# Fitting a minibinder to a tetratricopeptide repeat protein

A tryptophan in a glycine-rich loop marks one side of the site on this target, a tetratricopeptide repeat-containing protein from Proteiniborus ethanoligenes. Most of the remaining site is helical, mixing hydrophobic and charged side chains.

The target sequence: MLGTGNKSNYMEIIEKKHADIDNGNEDSNKSFMKELKVIDPEGYRLLKSQDKQIKAVQATDEKYAEDKDIDWIINFWEEIWKDGGPKFEGSGWMFRLPDLYIKAKRYDDAIAIVQKIKKTKGSYYLNKANSYITKIEERRAKEATKKIK

The starting binder, 92 residues with three helices: MDDETLAEVIEALEREKDRLDDLLDDRRRPRKPSKRRFRRFRFYLEFPVILDRVIEAAKSGNEPDLDVLRAFLHKLKENIAALRDWIRRFRR

A model of the two together, with the target as the first chain:
Amino acid sequence: MLGTGNKSNYMEIIEKKHADIDNGNEDSNKSFMKELKVIDPEGYRLLKSQDKQIKAVQATDEKYAEDKDIDWIINFWEEIWKDGGPKFEGSGWMFRLPDLYIKAKRYDDAIAIVQKIKKTKGSYYLNKANSYITKIEERRAKEATKKIK
Amino acid sequence: MDDETLAEVIEALEREKDRLDDLLDDRRRPRKPSKRRFRRFRFYLEFPVILDRVIEAAKSGNEPDLDVLRAFLHKLKENIAALRDWIRRFRR
């Protein structure tokens, strides 16, 4: 919650961060976060948590690009979803775990997580989630038929 | 003009936040741009967290001053336009 006596300070630190970014100040985020911690401690905590997840995802993607260990990156994303899922908006992150399950041919797990996205994220992801479910069922059916024959 | 009521500013903020969320939801996987471009792009990804808190404070009567909310709305519209242009350059 924003403090009533600090409302104008909030916009001031946002505008200062924009100016620092435009001027190429490499410490712009550190200064912003220091001021934010004082005027909005909960906002600070949320942004710190988001930043930590962003860095972990980037490192995980780099490791996976090198070693292609799909079980390891699946476990990483499963832990994210146990902790409430992606902390920033973007369809690439939201459907990362479904994509990994599909690649690993874990179709039941892929459907389960897509259904969770559909229930918890509302209409923004509805069409994409429905398309994923259709695609997963088609792949599963084709593989089942191929293995029998 | 500065004639917008508090309710009208909150509604506009929510509309523009929905547009931002749609733009971010339409993104595939982020490409790895230069460090300078990534810092700017990262700010656009961080801004929704702050915006949600501002909107909720305004709704609960603990809002920033109305002039501050108008400044947030102006900045949000600028960020959306810049983000849309940035995304177009990377989607080829």
């Amino acid at each position: 919650m924003l403090g009533t006596g600090n409302k104008s300070n909030y916009m001031e630190i946002i505008e200062k961060k924009h100016a620092d970014i435009d001027n190429g100040n490499e410490d712009s985020n550190k200064s912003f976060m220091k001021e934010l911690k004082v005027i909005d401690p909960e906002g600070y905590r949320l942004l710190k948590s988001q930043d930590k997840q962003i860095k972990a995802v980037q490192a995980t993607d780099e490791k996976y690009a090198e070693d292609k260990d799909i079980d390891w990156i699946i476990n990483f994303w499963e832990e994210i979803w146990k902790d409430g899922g992606p902390k920033f908006e973007g369809s690439g992150w939201m459907f990362r775990l479904p994509d990994l399950y599909i690649k690993a041919k874990r179709y039941d797990d892929a459907i389960a997580i897509v259904q969770k996205i559909k229930k918890t994220k509302g209409s923004y992801y509805l069409n994409k989630a429905n398309s994923y479910i259709t695609k997963i069922e088609e792949r599963r059916a084709k593989e089942a038929t191929k293995k029998i024959k | 003009m500065d004639d917008e009521t508090l309710a009208e500013v909150i509604e506009a903020l929510e509309r523009e936040k929905d547009r931002l969320d749609d733009l971010l939801d339409d993104r595939r996987r982020p490409r790895k741009p230069s460090k300078r471009r990534f810092r700017r792009f990262r700010f656009y990804l961080e801004f929704p967290v702050i915006l949600d808190r501002v909107i909720e404070a305004a709704k609960s009567g603990n809002e920033p001053d109305l002039d501050v909310l108008r400044a947030f709305l102006h900045k949000l519209k600028e960020n959306i336009a810049a983000l849309r242009d940035w995304i177009r350059r990377f989607r080829r």

Every structure and outcome here comes from computation, and none has been confirmed by experiment. Each mutant edits the binder that is the running best, initially the starting design.

## Mutant 1

What happens with Asp22 to Gly, Arg42 to Gln and Arg53 to Phe? The mutant is a poorer predicted binder and is dropped. Binder Arg42 and Arg53 originally form salt bridges with target Asp51 and Asp40, while binder Asp22 rests against target Tyr124. Losing these may matter, but the mutant cannot be placed reliably.

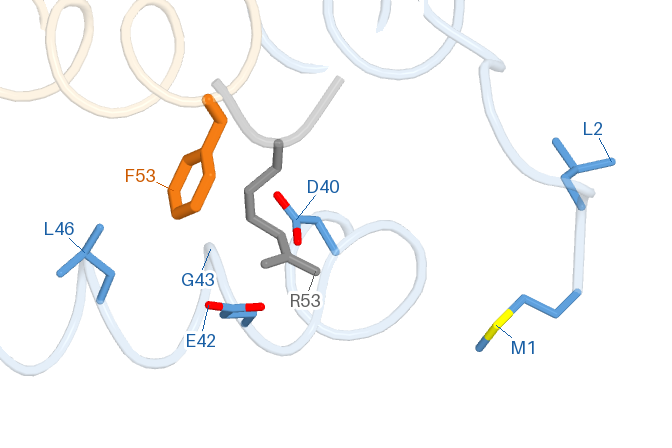
Arg53 to Phe, with the old side chain gray, the new one orange, and target residues including Asp40, Glu42 and Leu46 blue. The close-ups each come from a single predicted structure, whose polar contacts are dashed; the description keeps to bonds found in a majority of the models.

## Mutant 2

How do Leu24 to Asn and Val49 to Asp fare? They are predicted to destabilize the complex, so the start stands. Binder Leu24 lies against target Glu89, and Val49 against target Leu46 and Leu47. The new arrangement is uncertain, though burying a carboxylate between leucines is plausibly costly.

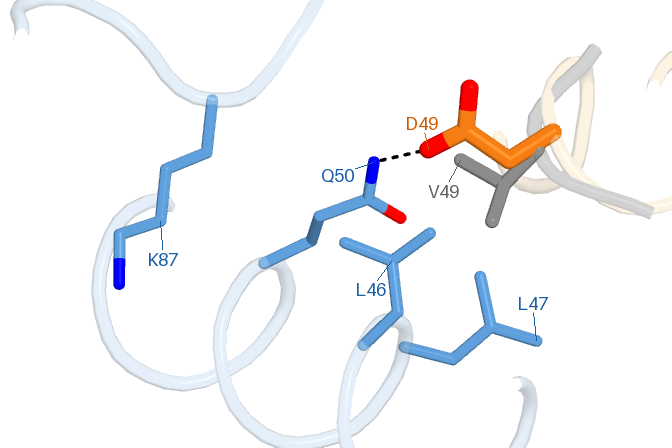
Val49 to Asp, with target Leu46, Leu47 and Gln50.

## Mutant 3

What about Glu46 to Gln and Ile50 to Leu? This is a far better predicted binder and becomes the running best. On helix 2, Leu50 keeps isoleucine's contacts with target Tyr10, Leu36 and Leu47 and adds Ile14 and Phe32. Binder Gln46 trades a salt bridge with target Lys17 for a hydrogen bond to Asn29, and removes a negative charge near target Asp51. Fuller packing and less repulsion could both contribute.

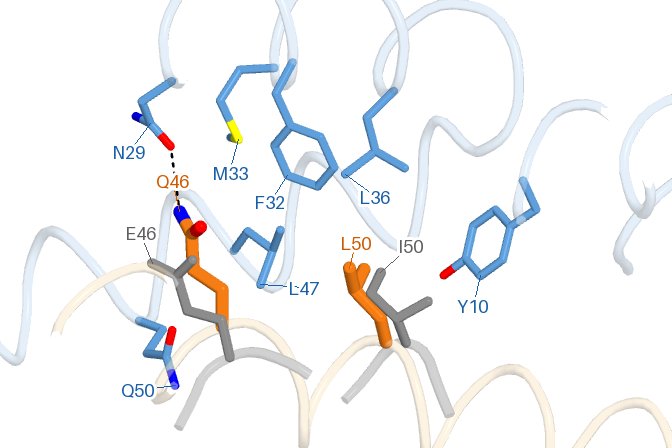
Ile50 to Leu and Glu46 to Gln, with target Tyr10, Asn29, Phe32, Leu36 and Leu47.

## Mutant 4

Where do Arg28 to Ser and Ala82 to Glu lead? They are predicted to stabilize the complex, and both are carried forward. Loop position 28 has no consistent partner before or after. Glu82, on helix 3, accepts a hydrogen bond from target His18 that alanine's side chain cannot, making it the likelier contributor.

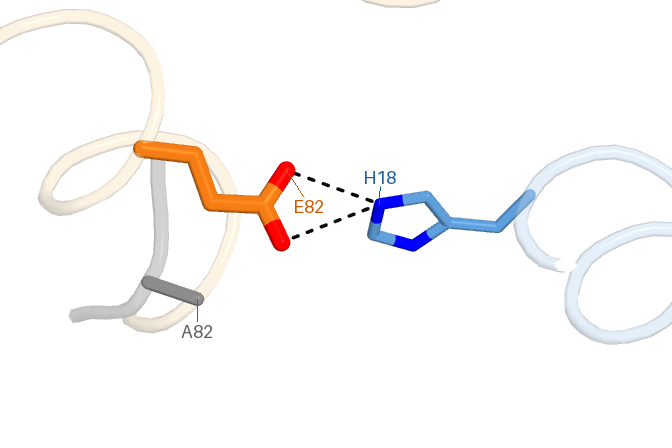
Ala82 to Glu, with target His18.

## Mutant 5

What follows from Asp18 to Tyr and Val68 to Leu? Predicted binding is about unchanged, and neither is kept. The larger binder side chains reach further, Tyr18 to target Tyr125 and Leu68 to target Met11. However, binder Asp22 loses its hydrogen bond to target Tyr124, perhaps offsetting the gains.

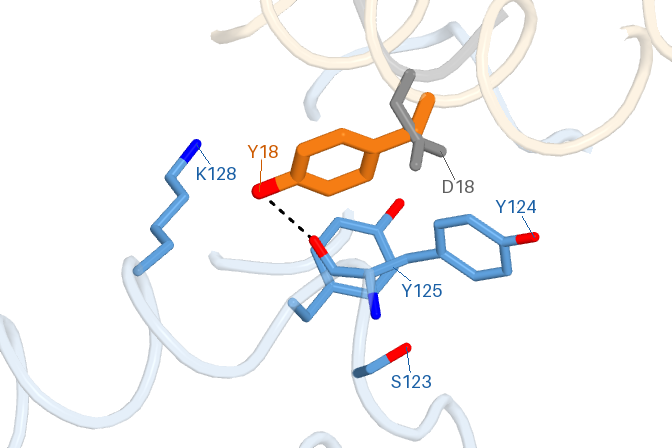
Asp18 to Tyr, with target Tyr124, Tyr125 and Lys128.

## Mutant 6

How does the binder take Arg40 to Lys, Gln46 to Glu and Leu50 to Ile? It is far less likely to bind, by the model, and the edits are discarded. Lys40 preserves arginine's contacts. Ile50 loses target Phe32 and Leu36, and Glu46 loses target Asn29, so the two reversions are the probable cause.

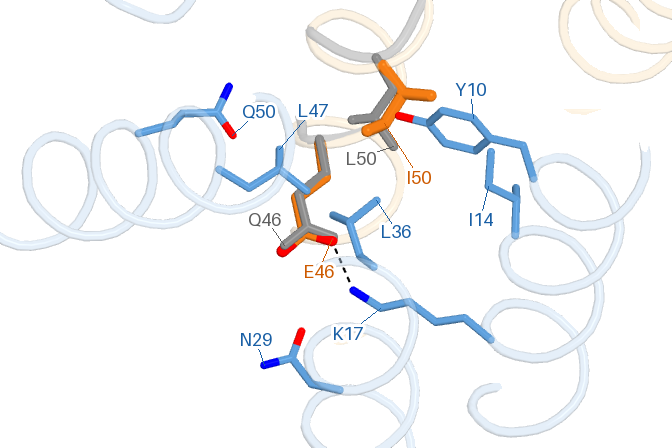
Leu50 to Ile and Gln46 to Glu, with target Tyr10, Lys17, Asn29 and Leu47.

## Mutant 7

What do Leu50 to Lys and Asn79 to Ser do? They are predicted to destabilize the complex greatly, and the running best holds. Binder Asn79 only grazes target His18, whereas Leu50 occupies a hydrophobic pocket. No dependable structure emerges, but a charged amine probably suits that pocket poorly.

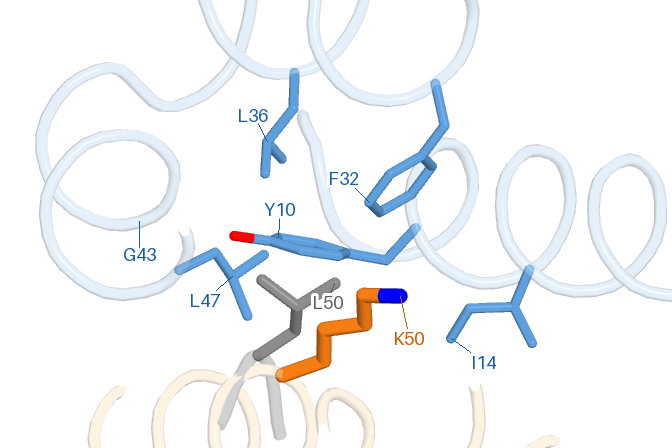
Leu50 to Lys, with target Tyr10, Ile14, Phe32, Leu36 and Leu47.

## Mutant 8

And Arg42 to Leu, Phe43 to Leu and Val68 to Thr? The result is a poorer predicted binder, which is set aside. Positions 42 and 68 keep their partners. Leu43 still meets target Lys17, His18 and Ile21 but misses Ile14, suggesting that the ring spans this helix face better.

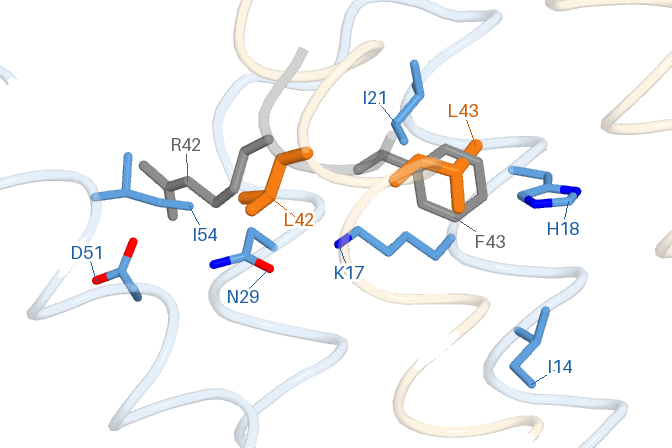
Phe43 to Leu and Arg42 to Leu, with target Ile14, His18, Ile21 and Asn29.

## Mutant 9

What comes of Lys17 to Arg and Glu82 to Lys? The model makes this mutant less likely to bind, so it goes no further. Binder Arg17 gains a salt bridge with target Glu89, but Lys82 touches target His18 without glutamate's hydrogen bond. That loss, with others elsewhere, may outweigh the new bridge.

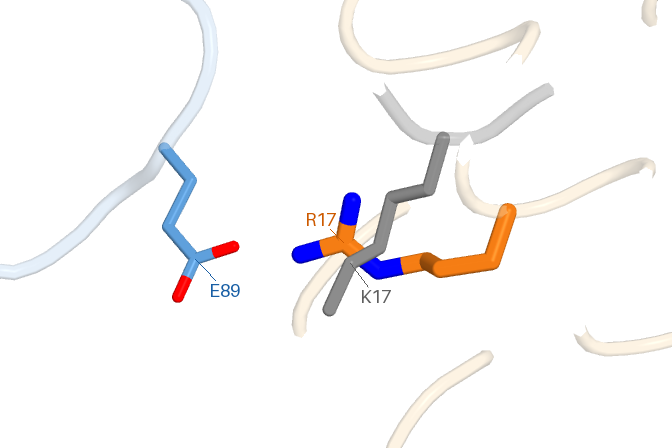
Lys17 to Arg, with target Glu89.

## Mutant 10

How do Pro48 to Asp and Ala57 to Gly compare? Predicted stability stays roughly level, and the running best remains. Binder Pro48 leans on target Glu89, which Asp48 merely brushes. Gly57 gives up a faint contact with target Leu2. Both positions seem to contribute little.

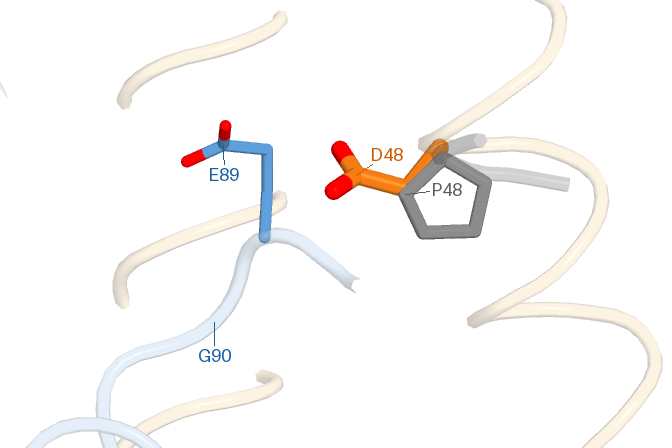
Pro48 to Asp, with target Glu89 and Gly90.

## Mutant 11

What is the effect of Asp22 to Asn and Arg53 to Lys? They give a far poorer predicted binder and are dropped. In the running best, binder Asp22 hydrogen-bonds to target Tyr124, while Arg53 pairs with target Asp40 and lies along Glu42, Gly43 and Leu46. Lysine keeps the charge but lacks arginine's flat, multi-donor tip. Without a trustworthy mutant structure, either edit could be responsible.

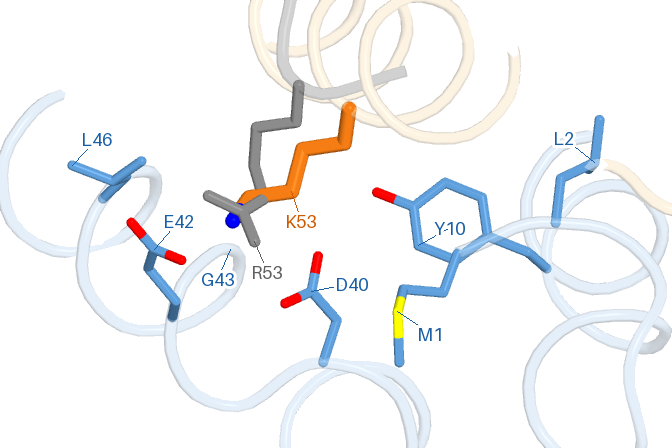
Arg53 to Lys, with target Asp40, Glu42, Gly43 and Leu46.

## Mutant 12

How about Asp26 to Arg and Lys75 to Phe? They are predicted to destabilize the complex and are not kept. Phe75 touches target Met11 and Ile14 but forfeits a salt bridge to Glu15 and a hydrogen bond to His18. Binder Arg26 lets go of target Gly92 and Trp93. The added hydrophobic contact apparently does not compensate.

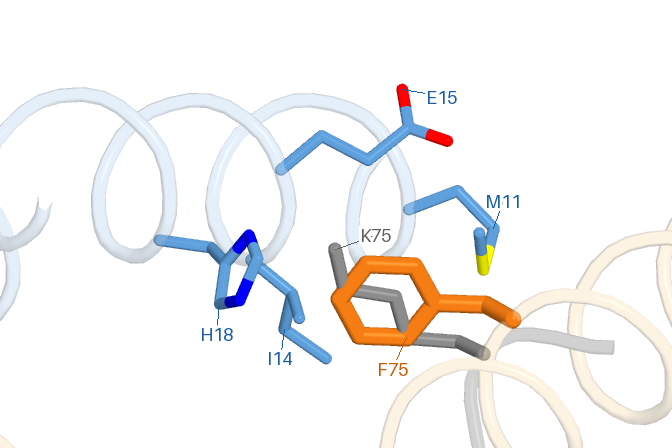
Lys75 to Phe, with target Met11, Ile14, Glu15 and His18.

## Mutant 13

What results from Leu50 to Phe, Arg53 to Lys and Ala71 to Val? By the model, binding is far less likely, so the running best stays. Phenylalanine may overfill leucine's pocket, lysine again replaces arginine, and valine adds bulk beside target Met11. The mutant's placement is too doubtful to separate these possibilities.

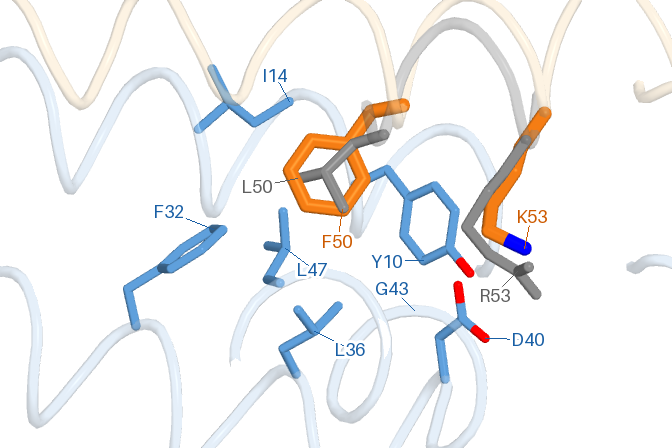
Leu50 to Phe and Arg53 to Lys, with target Tyr10, Phe32, Leu36 and Asp40.

## Mutant 14

Where do Arg40 to Lys and Asn62 to Asp leave the design? It is a poorer predicted binder, and both are discarded. Lys40 retains target Ile21 and Asp22 and adds a hydrogen bond to His18, while Asp62 meets target Met1. These contacts do not explain the decline, though binder Asp22 loses its hydrogen bond to target Tyr124.

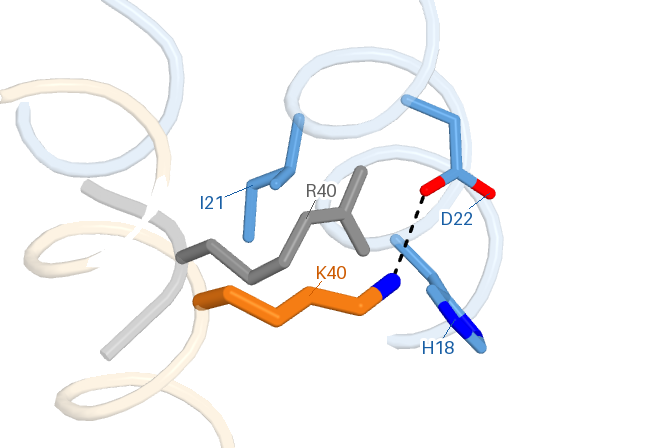
Arg40 to Lys, with target His18, Ile21 and Asp22.

## Mutant 15

What happens with Asp18 to Tyr, Arg39 to Asp and Leu45 to Arg? They are predicted to stabilize the complex, giving a new running best. Arg45 keeps leucine's contacts, reaches target Trp93 and hydrogen-bonds to the backbone of target Ser91. Tyr18 adds target Tyr125 and a hydrogen bond to Glu89, while Asp39 loses target Glu26. Binder Asp21 also gains hydrogen bonds to the tryptophan loop's backbone. A closer fit to that loop may explain the gain, although no edit is isolated.

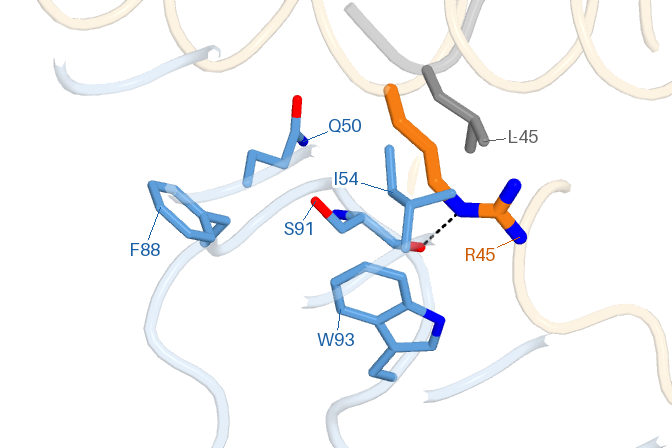
Leu45 to Arg, with target Gln50, Ile54, Ser91 and Trp93.

## Mutant 16

How do Asp21 to Asn and Glu82 to Ser turn out? The mutant is much less likely to bind, by the model, and is dropped. Binder Asp21 hydrogen-bonds to target Tyr125 and the backbone of Gly90, Ser91 and Gly92, whereas Asn21 only rests against target Phe88 and Glu89. A carboxylate probably suits those backbone amides better, but Ser82 also loses target His18.

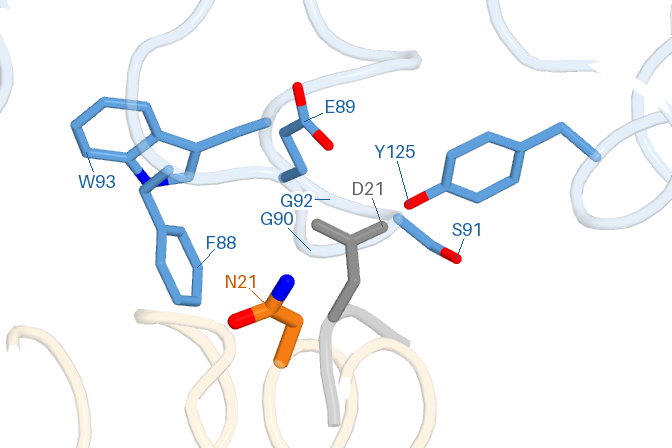
Asp21 to Asn, with the target loop from Phe88 to Trp93 and Tyr125.

## What the target asks of a binder

Mutant 15 is the overall best, a far better predicted binder than the start. It carries Asp18 to Tyr, Arg28 to Ser, Arg39 to Asp, Leu45 to Arg, Glu46 to Gln, Ile50 to Leu and Ala82 to Glu.

Its sequence: MDDETLAEVIEALEREKYRLDDLLDDRSRPRKPSKRRFDRFRFYRQFPVLLDRVIEAAKSGNEPDLDVLRAFLHKLKENIAELRDWIRRFRR

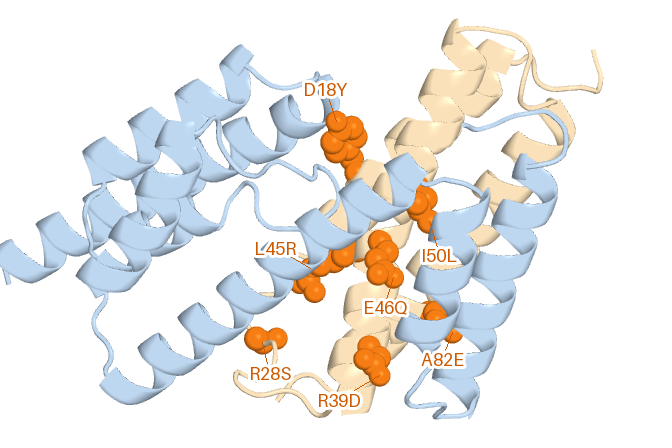
The final complex, with the target pale blue, the binder pale orange and side chains that differ from the start as orange spheres.

Because the edits come in groups, individual preferences are inferences. On binder helix 2, the predictions favor leucine at 50 for the pocket around target Phe32, neutral glutamine at 46, hydrophobic valine at 49 and an aromatic ring at 43. Arginines at 45 and 53 reach target Trp93 and Asp40.

On the flanking helices, they favor aspartate at 21 for the target's loop backbone, with lysine at 75 and glutamate at 82 for target Glu15 and His18. They disfavor charge at 49 or 50, isoleucine or phenylalanine at 50, and seemingly mild swaps such as Arg53 to Lys or Asp21 to Asn.